Reading mutations in a minibinder for high-potential iron-sulfur protein

The target is high-potential iron-sulfur protein from Pseudomonadota.

Target sequence: MNVESTTDRRRFFKLVSASAAGIALLATLPRRAWAALPHLSIENSPTAKSLHYVEDDTKAVAPHQPGQDCAACVHYQGKPGDEYGPCAIFPGFDVKAKGWCAAFQKKA

Starting binder: DWVVYAVYYAANKLLDHAENGGGSREDLEKLAKKLKKEIKKLAKKEGQPEEAAAAAEAQVDVDVYLILND

Structure prediction before any mutation:
């Protein structure tokens, strides 16, 4: 079965541009400032909306499975016990540790 | 800036592959793994923080998801 693109090229690159800006911003900040980033929401990040981000994984949509939250995700960069922490998926934002998004990848 | 270049380069390669190559989902995922490896290598060569490299690699995974699902 051939892969078929379902995304709008213009919308796709708008999301890519926002991510690139966030990564560039992070690269210029001292690491202690990373804990003071704005909290991610679907209202302030179109990428978060596209990835179906929620702050409570019990409200997540398919393909979410129990036990899958940002704290268990390979992309999560917060510390154990933190309520919010940075996520590599959403550069420039802190995500809720008990949240989830569709880009979830379980740690090994 | 290498970060902007690498992120755009990878996104463009993935989208072009999906639109023009006609390959399978497995082929797209293999390309994504290759691009993440290239990003990691480039970031190391440019002396970039590991966290910025990790974010750039994570964007490859986001790109694949968006192409396949959005």
């Amino acid at each position: 079965m051939n892969v078929e693109s379902t995304t709008d090229r213009r919308r796709f690159f708008k999301l890519v541009s926002a991510s690139a800006a966030g990564i560039a911003l992070l690269a210029t900040l001292p690491r202690r400032a990373w804990a003071a980033l704005p909290h991610l929401s679907i209202e302030n990040s179109p990428t978060a909306k596209s990835l179906h981000y929620v702050e409570d994984d019990t409200k997540a949509v398919a393909p979410h499975q129990p036990g899958q939250d940002c704290a268990a995700c390979v992309h999560y960069q917060g510390k154990p016990g933190d309520e919010y922490g940075p996520c590599a998926i959403f550069p420039g934002f802190d995500v809720k540790a008990k949240g989830w998004c569709a880009a979830f990848q379980k740690k090994a | 800036d290498w970060v902007v270049y690498a992120v755009y380069y990878a996104a463009n390669k993935l989208l072009d592959h999906a639109e023009n190559g006609g390959g399978s989902r497995e082929d797209l995922e293999k390309l994504a793994k290759k691009l993440k490896k290239e990003i990691k290598k480039l970031a190391k060569k440019e002396g970039q923080p590991e966290e910025a490299a990790a974010a750039a690699e994570a964007q490859v995974d986001v790109d694949v998801y968006l192409i396949l699902n959005d």

All structures and binding changes described here are computed predictions, and none has been confirmed by measurement.

Problem: The starting binder serves as the template, the best design so far. Its Val4, in helix 1, grazes target Ala20, while its Asn69, in helix 3, has no steady partner. What do V4L and N69M do?

Solution: The variant ranks lower and is discarded. Both side chains become larger and more hydrophobic, but the complex cannot be modelled with confidence, so the cause is unclear.

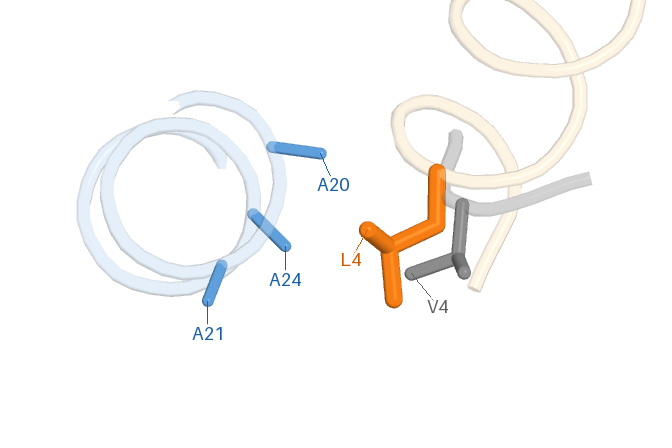
V4L near target Ala20, Ala21 and Ala24, with the old side chain gray, the new one orange and target residues blue. These views use one predicted model apiece and draw its polar contacts as dashes; the text counts only contacts that most of the models share.

Problem: Binder Ser24, in a loop, brushes target Val3, and binder Ala56, in helix 3, brushes target Ile23. How does a variant with S24W and A56I fare?

Solution: It is strongly disfavored by the calculation. No reliable pose emerges to show whether either bulky side chain finds room.

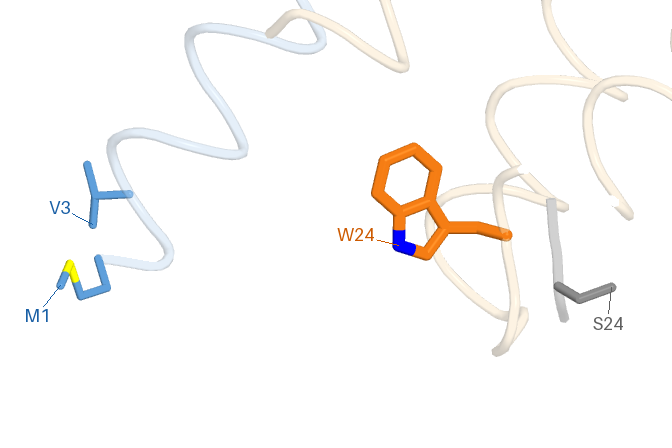
S24W with target Met1 and Val3.

Problem: In helix 3, binder Gln59 packs against target Ser19 and hydrogen-bonds to it, while binder Asn69 has no regular contact. What follows from Q59N and N69L?

Solution: Binding is predicted to be much worse, and the pose is uncertain. Asparagine keeps the amide but is one carbon shorter, so it may fall short of target Ser19.

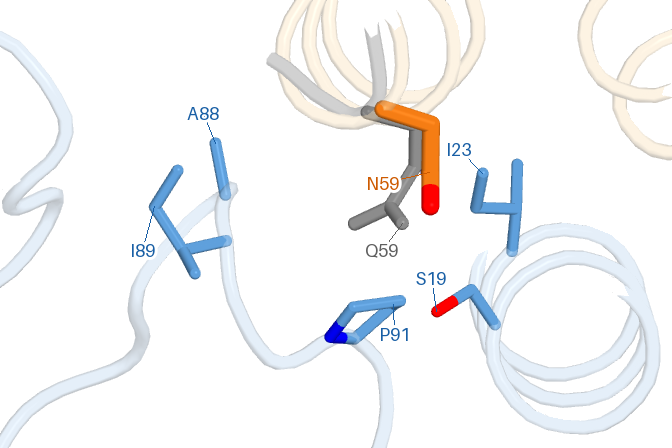
Q59N, overlaid on the template's pose, with target Ser19, Ile23, Ala88, Ile89 and Pro91.

Problem: Binder Leu15, in helix 1, lies against target Arg9, Phe12 and Phe13. In helix 3, binder Ala52 skims target Ile23 and Ala27, and binder Ile67 rests on target Phe12. What about L15W, A52I and I67L?

Solution: This variant ranks far higher and becomes the template. Trp15 keeps the old partners and adds target Asp8, Ile52 packs against target Leu26, Ala27 and Trp34, and Leu67 stays on target Phe12. Binder Gln59 gains a hydrogen bond to the backbone of target Ala88. Broader hydrophobic burial probably outweighs the salt bridges that binder Asp16 and Glu19 lose with target Arg9, though no mutation can be credited alone.

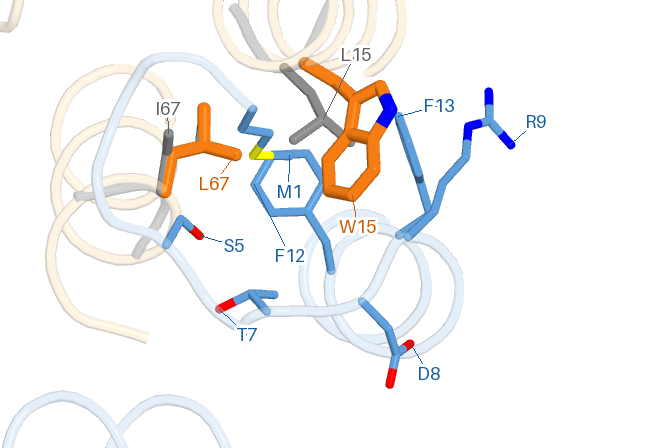
L15W and I67L with target residues including Asp8, Arg9, Phe12 and Phe13.

Problem: Binder Glu19, in helix 1, now lacks a steady partner, and binder Tyr65, in helix 3, covers target Leu51 and Ala102. Where do E19V and Y65A lead?

Solution: The calculation strongly disfavors them. Val19 also has no lasting contact, and Ala65 meets target Ala103 instead of the former partners. A methyl group probably cannot replace the ring over this hydrophobic patch.

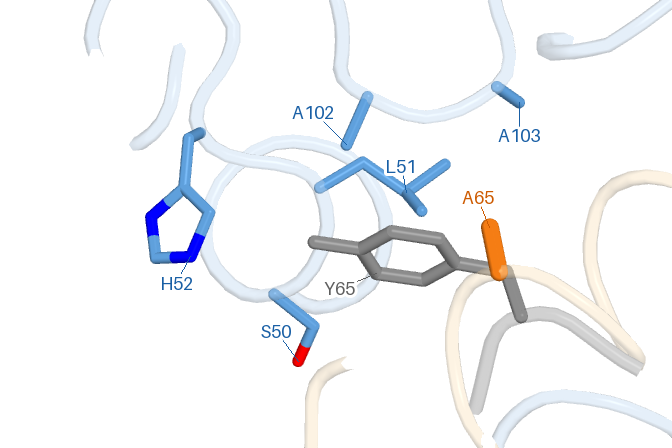
Y65A with target Ser50, Leu51, His52, Ala102 and Ala103.

Problem: Binder Ala11, in helix 1, sits against target Phe12 and Val16. Binder Leu68 makes no steady contact, and the terminal Asp70 grazes target Arg11 and Ser50. How do A11I, L68I and D70F compare?

Solution: They rank far lower. Ile11 adds target Phe13, Phe70 meets target Asp8, Ile68 stays unengaged, and the salt bridges to target Arg9 return. However, binder Leu66 leaves target Leu15, so the added bulk may be shifting the helices.

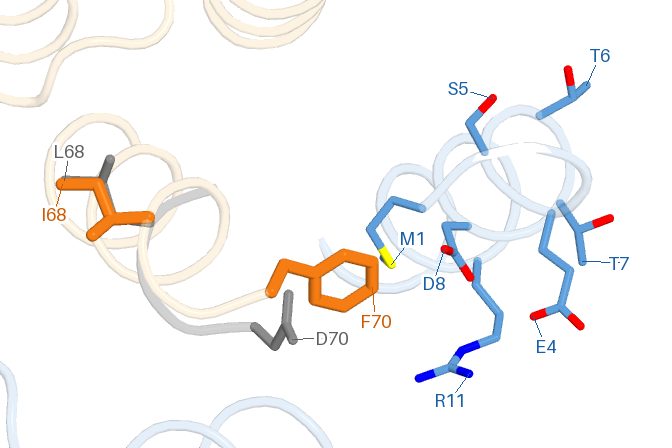
D70F and L68I with target residues including Thr6, Thr7, Asp8 and Arg11.

Problem: Binder Val3, in helix 1, packs against target Ile23, and binder Asp63, in helix 3, against target Phe12. What is the effect of V3A and D63N?

Solution: The variant is predicted to bind better and is the new template. Ala3 only brushes target Ile23, binder Val4 settles against target Ala24, and Asn63 stays on target Phe12. A neutral amide is probably cheaper than a charge to bury beside an aromatic ring, although the closer fit of Val4 may also contribute.

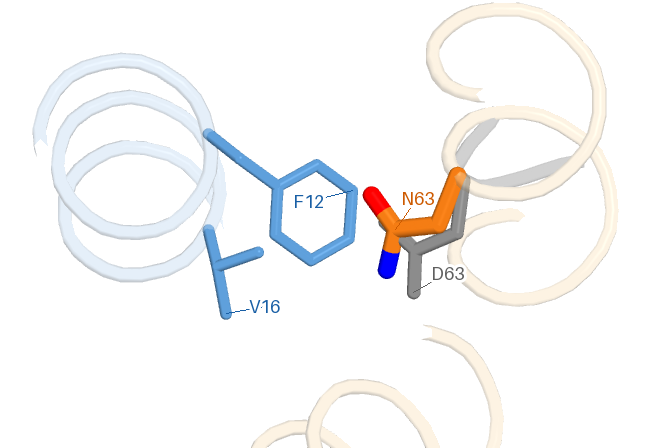
D63N with target Phe12 and Val16.

Problem: Binder Asp1 lightly touches target Ile23, Ala24 and Ala27, and binder Ala54, in helix 3, does the same with target Gln77 and Ala88. What happens with D1S and A54K?

Solution: The pair is favored by the calculation, and both mutations join the template. Ser1 has no steady partner and Lys54 still only grazes the same residues, so the contacts do not explain the gain.

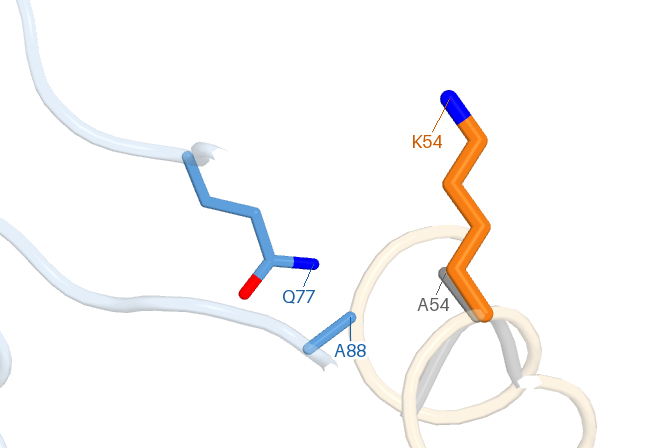
A54K with target Gln77 and Ala88.

Problem: In helix 3, binder Ala55 fits against target Ile23 and Ala88, and binder Asn63 against target Phe12. How do A55W and N63M rank?

Solution: They rank far lower. Trp55 adds target Leu26, Trp34 and a hydrogen bond to Gln77, and Met63 adds target Val16. Yet binder Glu51 loses target Gln77, and binder Ile52 loses target Leu26. The large ring seems to take its neighbors' partners.

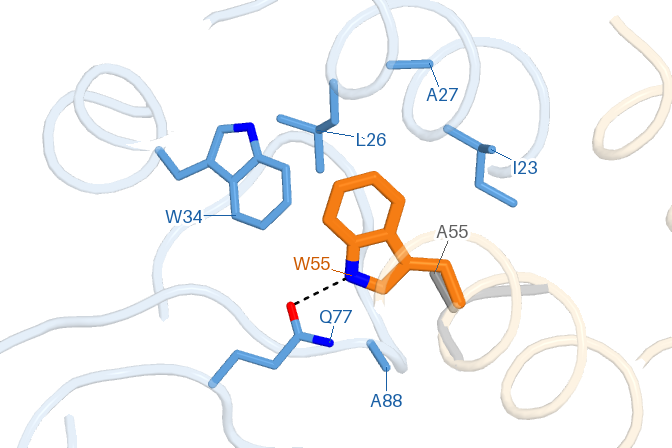
A55W with target Ile23, Leu26, Ala27, Trp34, Gln77 and Ala88.

Problem: Binder Glu19 has no steady partner, Lys54 skims target Gln77 and Ala88, and Val62, in helix 3, rests on target Ile89. What do E19G, K54Q and V62I bring?

Solution: The variant is predicted to bind much worse. Gln54 hydrogen-bonds to target Gln77, Ile62 adds target Leu51, and Gly19 stays unengaged. These contacts do not account for the drop, though glycine may weaken helix 1.

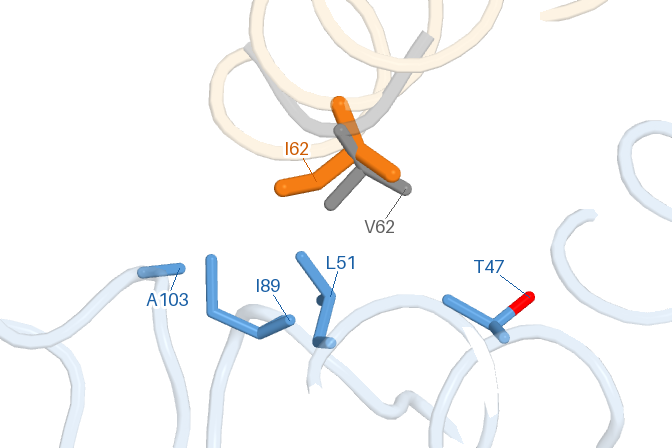
V62I with target Thr47, Leu51, Ile89 and Ala103.

Problem: Late in helix 3, binder Leu66 packs against target Leu15, and binder Leu67 against target Phe12. What if L66A and L67M accompany E19Y, at the unengaged Glu19?

Solution: This combination is strongly disfavored by the calculation. Met67 keeps target Phe12 and Tyr19 finds no partner, while Ala66 hardly reaches target Leu15. The lost leucine packing is a plausible cause.

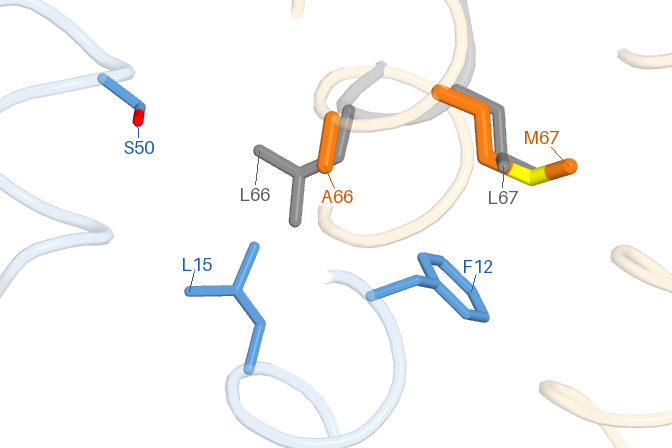
L67M and L66A with target Phe12, Leu15 and Ser50.

Problem: In helix 1, binder Val4 lies on target Ala20 and Ala24, and binder Ala11 on target Phe12 and Val16. How does the binder respond to V4M and A11F?

Solution: It ranks lower. Met4 only skims target Ala20 and Ala21. Phe11 adds target Arg9 and Phe13, but binder Asn12 and Trp15 both lose target Phe13, which suggests that the ring crowds them out.

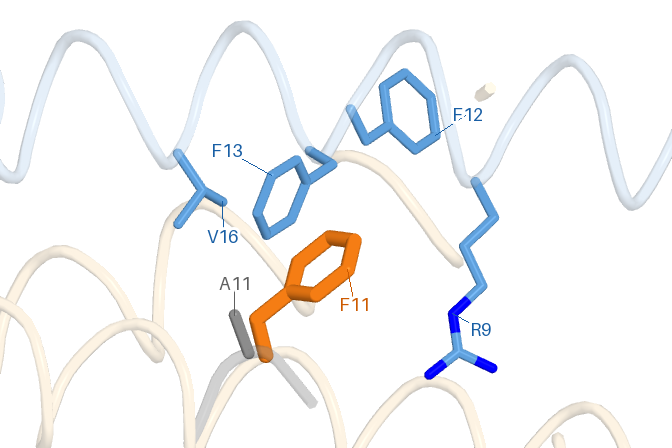
A11F with target Arg9, Phe12, Phe13 and Val16.

Problem: Binder Glu51, in helix 3, forms a salt bridge with target Arg31, packs against target Trp34 and Gln77, and has a backbone hydrogen bond with the latter. Binder Ala11 meets target Phe12 and Val16, and Ala56 grazes target Ile23. What comes of A11V, E51Q and A56N?

Solution: Much worse binding is predicted, with no dependable pose. Glutamine lacks the charge for the salt bridge, which may matter, but both alanines also grow.

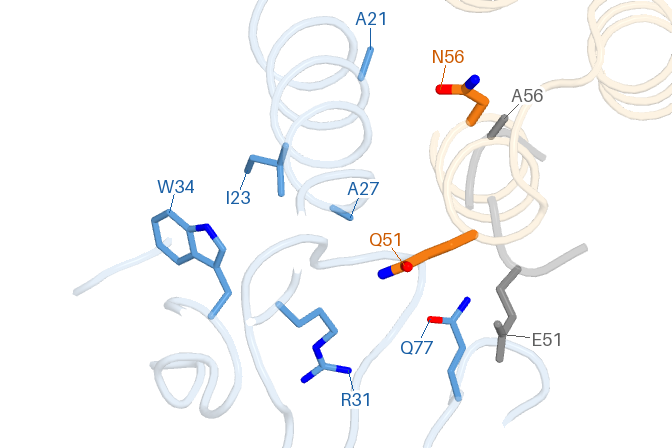
E51Q and A56N with target residues including Ile23, Arg31, Trp34 and Gln77.

Problem: Binder Val4 contacts target Ala20 and Ala24, Leu66 contacts target Leu15, and Asp70 now forms a salt bridge with target Arg11. What do V4L, L66T and D70S do?

Solution: They rank far below the template. Leu4 retains only target Ala20, Thr66 trades target Leu15 for Phe12, and Ser70 loses the salt bridge. Binder Glu51 also lets go of target Gln77, so several losses probably add up.

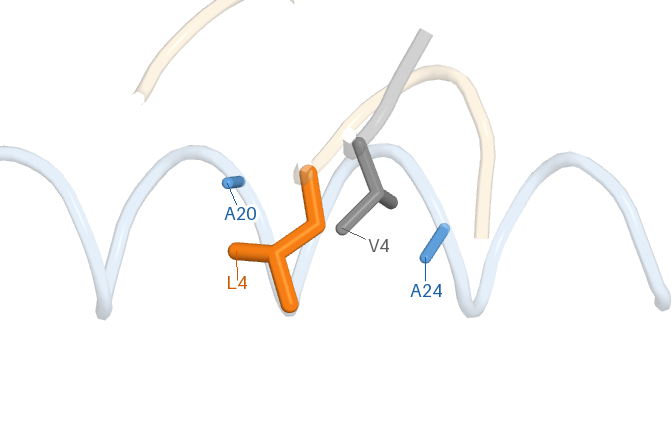
V4L with target Ala20 and Ala24.

Problem: Binder Ile52 packs against target Leu26, Ala27 and Trp34. Binder Gln59 touches target Pro91 and hydrogen-bonds to target Ser19 and the backbone of Ala88 and Ile89, while binder Glu19 remains unengaged. How do E19Y, I52E and Q59F fare?

Solution: The calculation strongly disfavors the variant and cannot place it confidently. Likely reasons are that Glu52 brings a charge to a hydrophobic patch and that the Phe59 ring cannot make glutamine's hydrogen bonds.

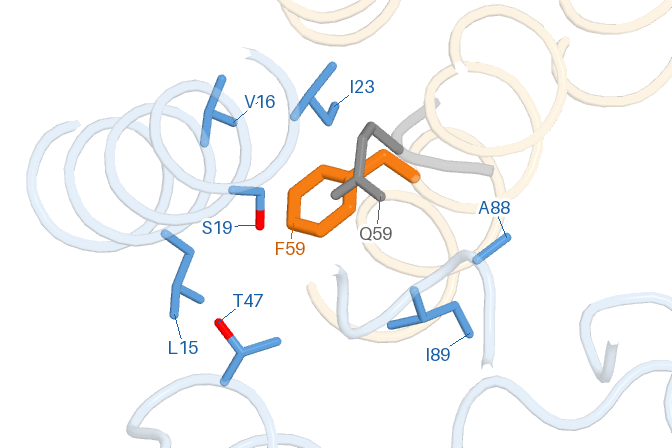
Q59F with target residues including Ser19, Ile23, Ala88 and Ile89.

Problem: Binder Asn12, in helix 1, leans on target Phe13, and binder Glu51 engages target Arg31, Trp34 and Gln77. What changes with N12S and E51D?

Solution: The variant ranks about level, and the template stays. Ser12 only brushes target Phe13, while Asp51 preserves all of glutamate's interactions. A shorter acid apparently serves here too.

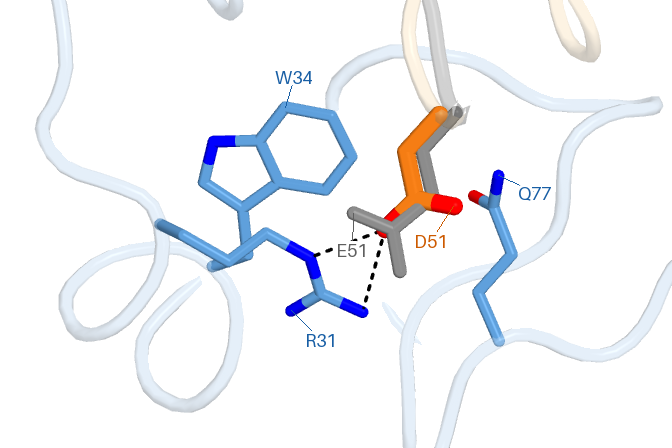
E51D with target Arg31, Trp34 and Gln77.

Problem: Binder Trp15 spans target Asp8, Arg9, Phe12 and Phe13, and binder Ile52 meets target Leu26, Ala27 and Trp34. What is the result of W15Y and I52A?

Solution: Binding is predicted to be far worse. Tyr15 misses target Asp8, Ala52 has no steady contact, and binder Glu51 loses target Gln77. This supports the value of large side chains at these sites without separating their contributions.

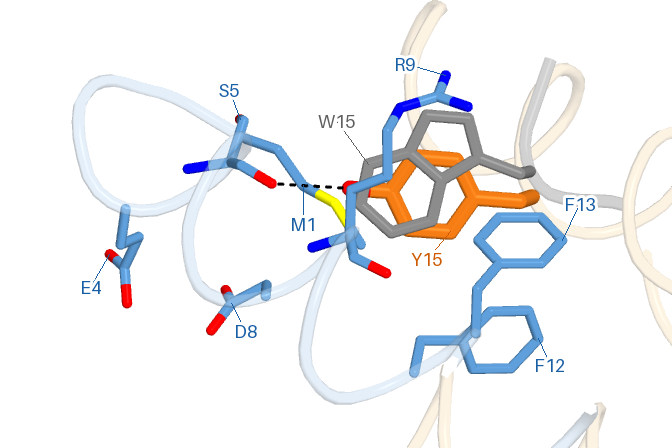
W15Y with target residues including Asp8, Arg9, Phe12 and Phe13.

Problem: Binder Ala11 touches target Phe12 and Val16, Tyr65 touches target Leu51 and Ala102, and Leu67 touches target Phe12. Where do A11T, Y65F and L67M leave the design?

Solution: It ranks lower. Phe65 and Met67 keep their partners, but Thr11 switches to target Phe13, which binder Trp15 loses. Binder Tyr8 also leaves target Ala20, so a larger residue 11 may again be unsettling helix 1.

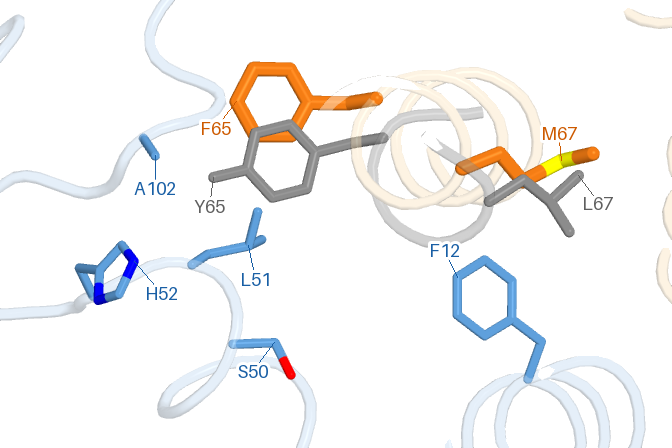
Y65F and L67M with target Phe12, Ser50, Leu51, His52 and Ala102.

Problem: Binder Ala55 sits against target Ile23 and Ala88, Gln59 hydrogen-bonds to target Ser19, Ala88 and Ile89, and Asp70 pairs with target Arg11. What about A55R, Q59H and D70N?

Solution: The variant is disfavored by the calculation. Arg55 hydrogen-bonds to the backbone of target Ile23 and Leu25, but His59 keeps only the bond to target Ile89. Asn70 trades the salt bridge for a hydrogen bond, and binder Val4 and Tyr8 leave target Ala20. The new contacts apparently fail to repay these losses.

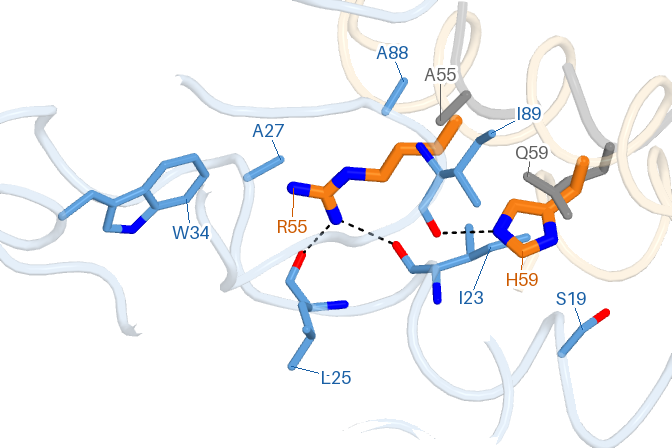
Q59H and A55R with target residues including Ser19, Ile23, Leu25, Ala88 and Ile89.

The best design is the template carrying D1S, V3A, L15W, A52I, A54K, D63N and I67L. It ranks far higher than the starting binder, and its interface is modelled with confidence.

Final binder: SWAVYAVYYAANKLWDHAENGGGSREDLEKLAKKLKKEIKKLAKKEGQPEEIAKAAEAQVDVNVYLLLND

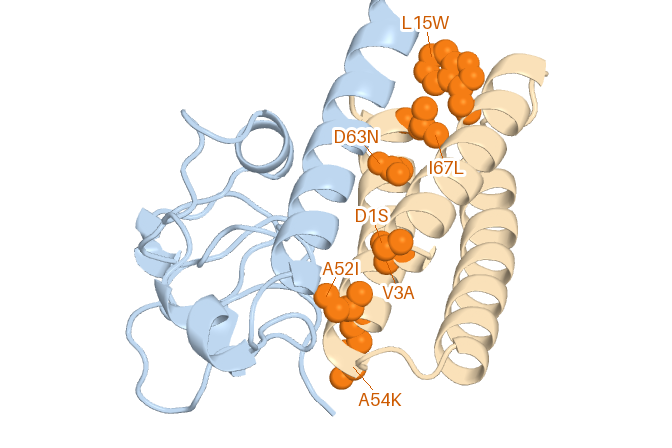
The final complex, with the target pale blue, the binder pale orange and side chains changed from the start as orange spheres.

Because mutations always come in groups, the lessons for single positions are inferences. In binder helix 1, the predictions favor tryptophan at 15 over target Asp8, Arg9, Phe12 and Phe13, alanine at 11 beside it, and valine at 4 against target Ala20 and Ala24. Binder Tyr8, never varied, packs along the same target helix and hydrogen-bonds to its Ser17.

In binder helix 3, they favor an acid at 51 for target Arg31, isoleucine at 52 for target Leu26, Ala27 and Trp34, and alanine at 55. Glutamine suits 59, where it links target Ser19 to the backbone of Ala88 and Ile89. Further along, the preferred set is valine at 62 on target Ile89, neutral asparagine at 63 and leucine at 67 on target Phe12, an aromatic ring at 65 on target Leu51, leucine at 66 on target Leu15, and aspartate at 70 for target Arg11.

The predictions argue against enlarging binder positions 4, 11 and 55, shrinking 15, 52, 65 and 66, replacing Gln59, or removing the charges at 51 and 70. Extra contacts appear to be of little use when they displace those the neighbors already make.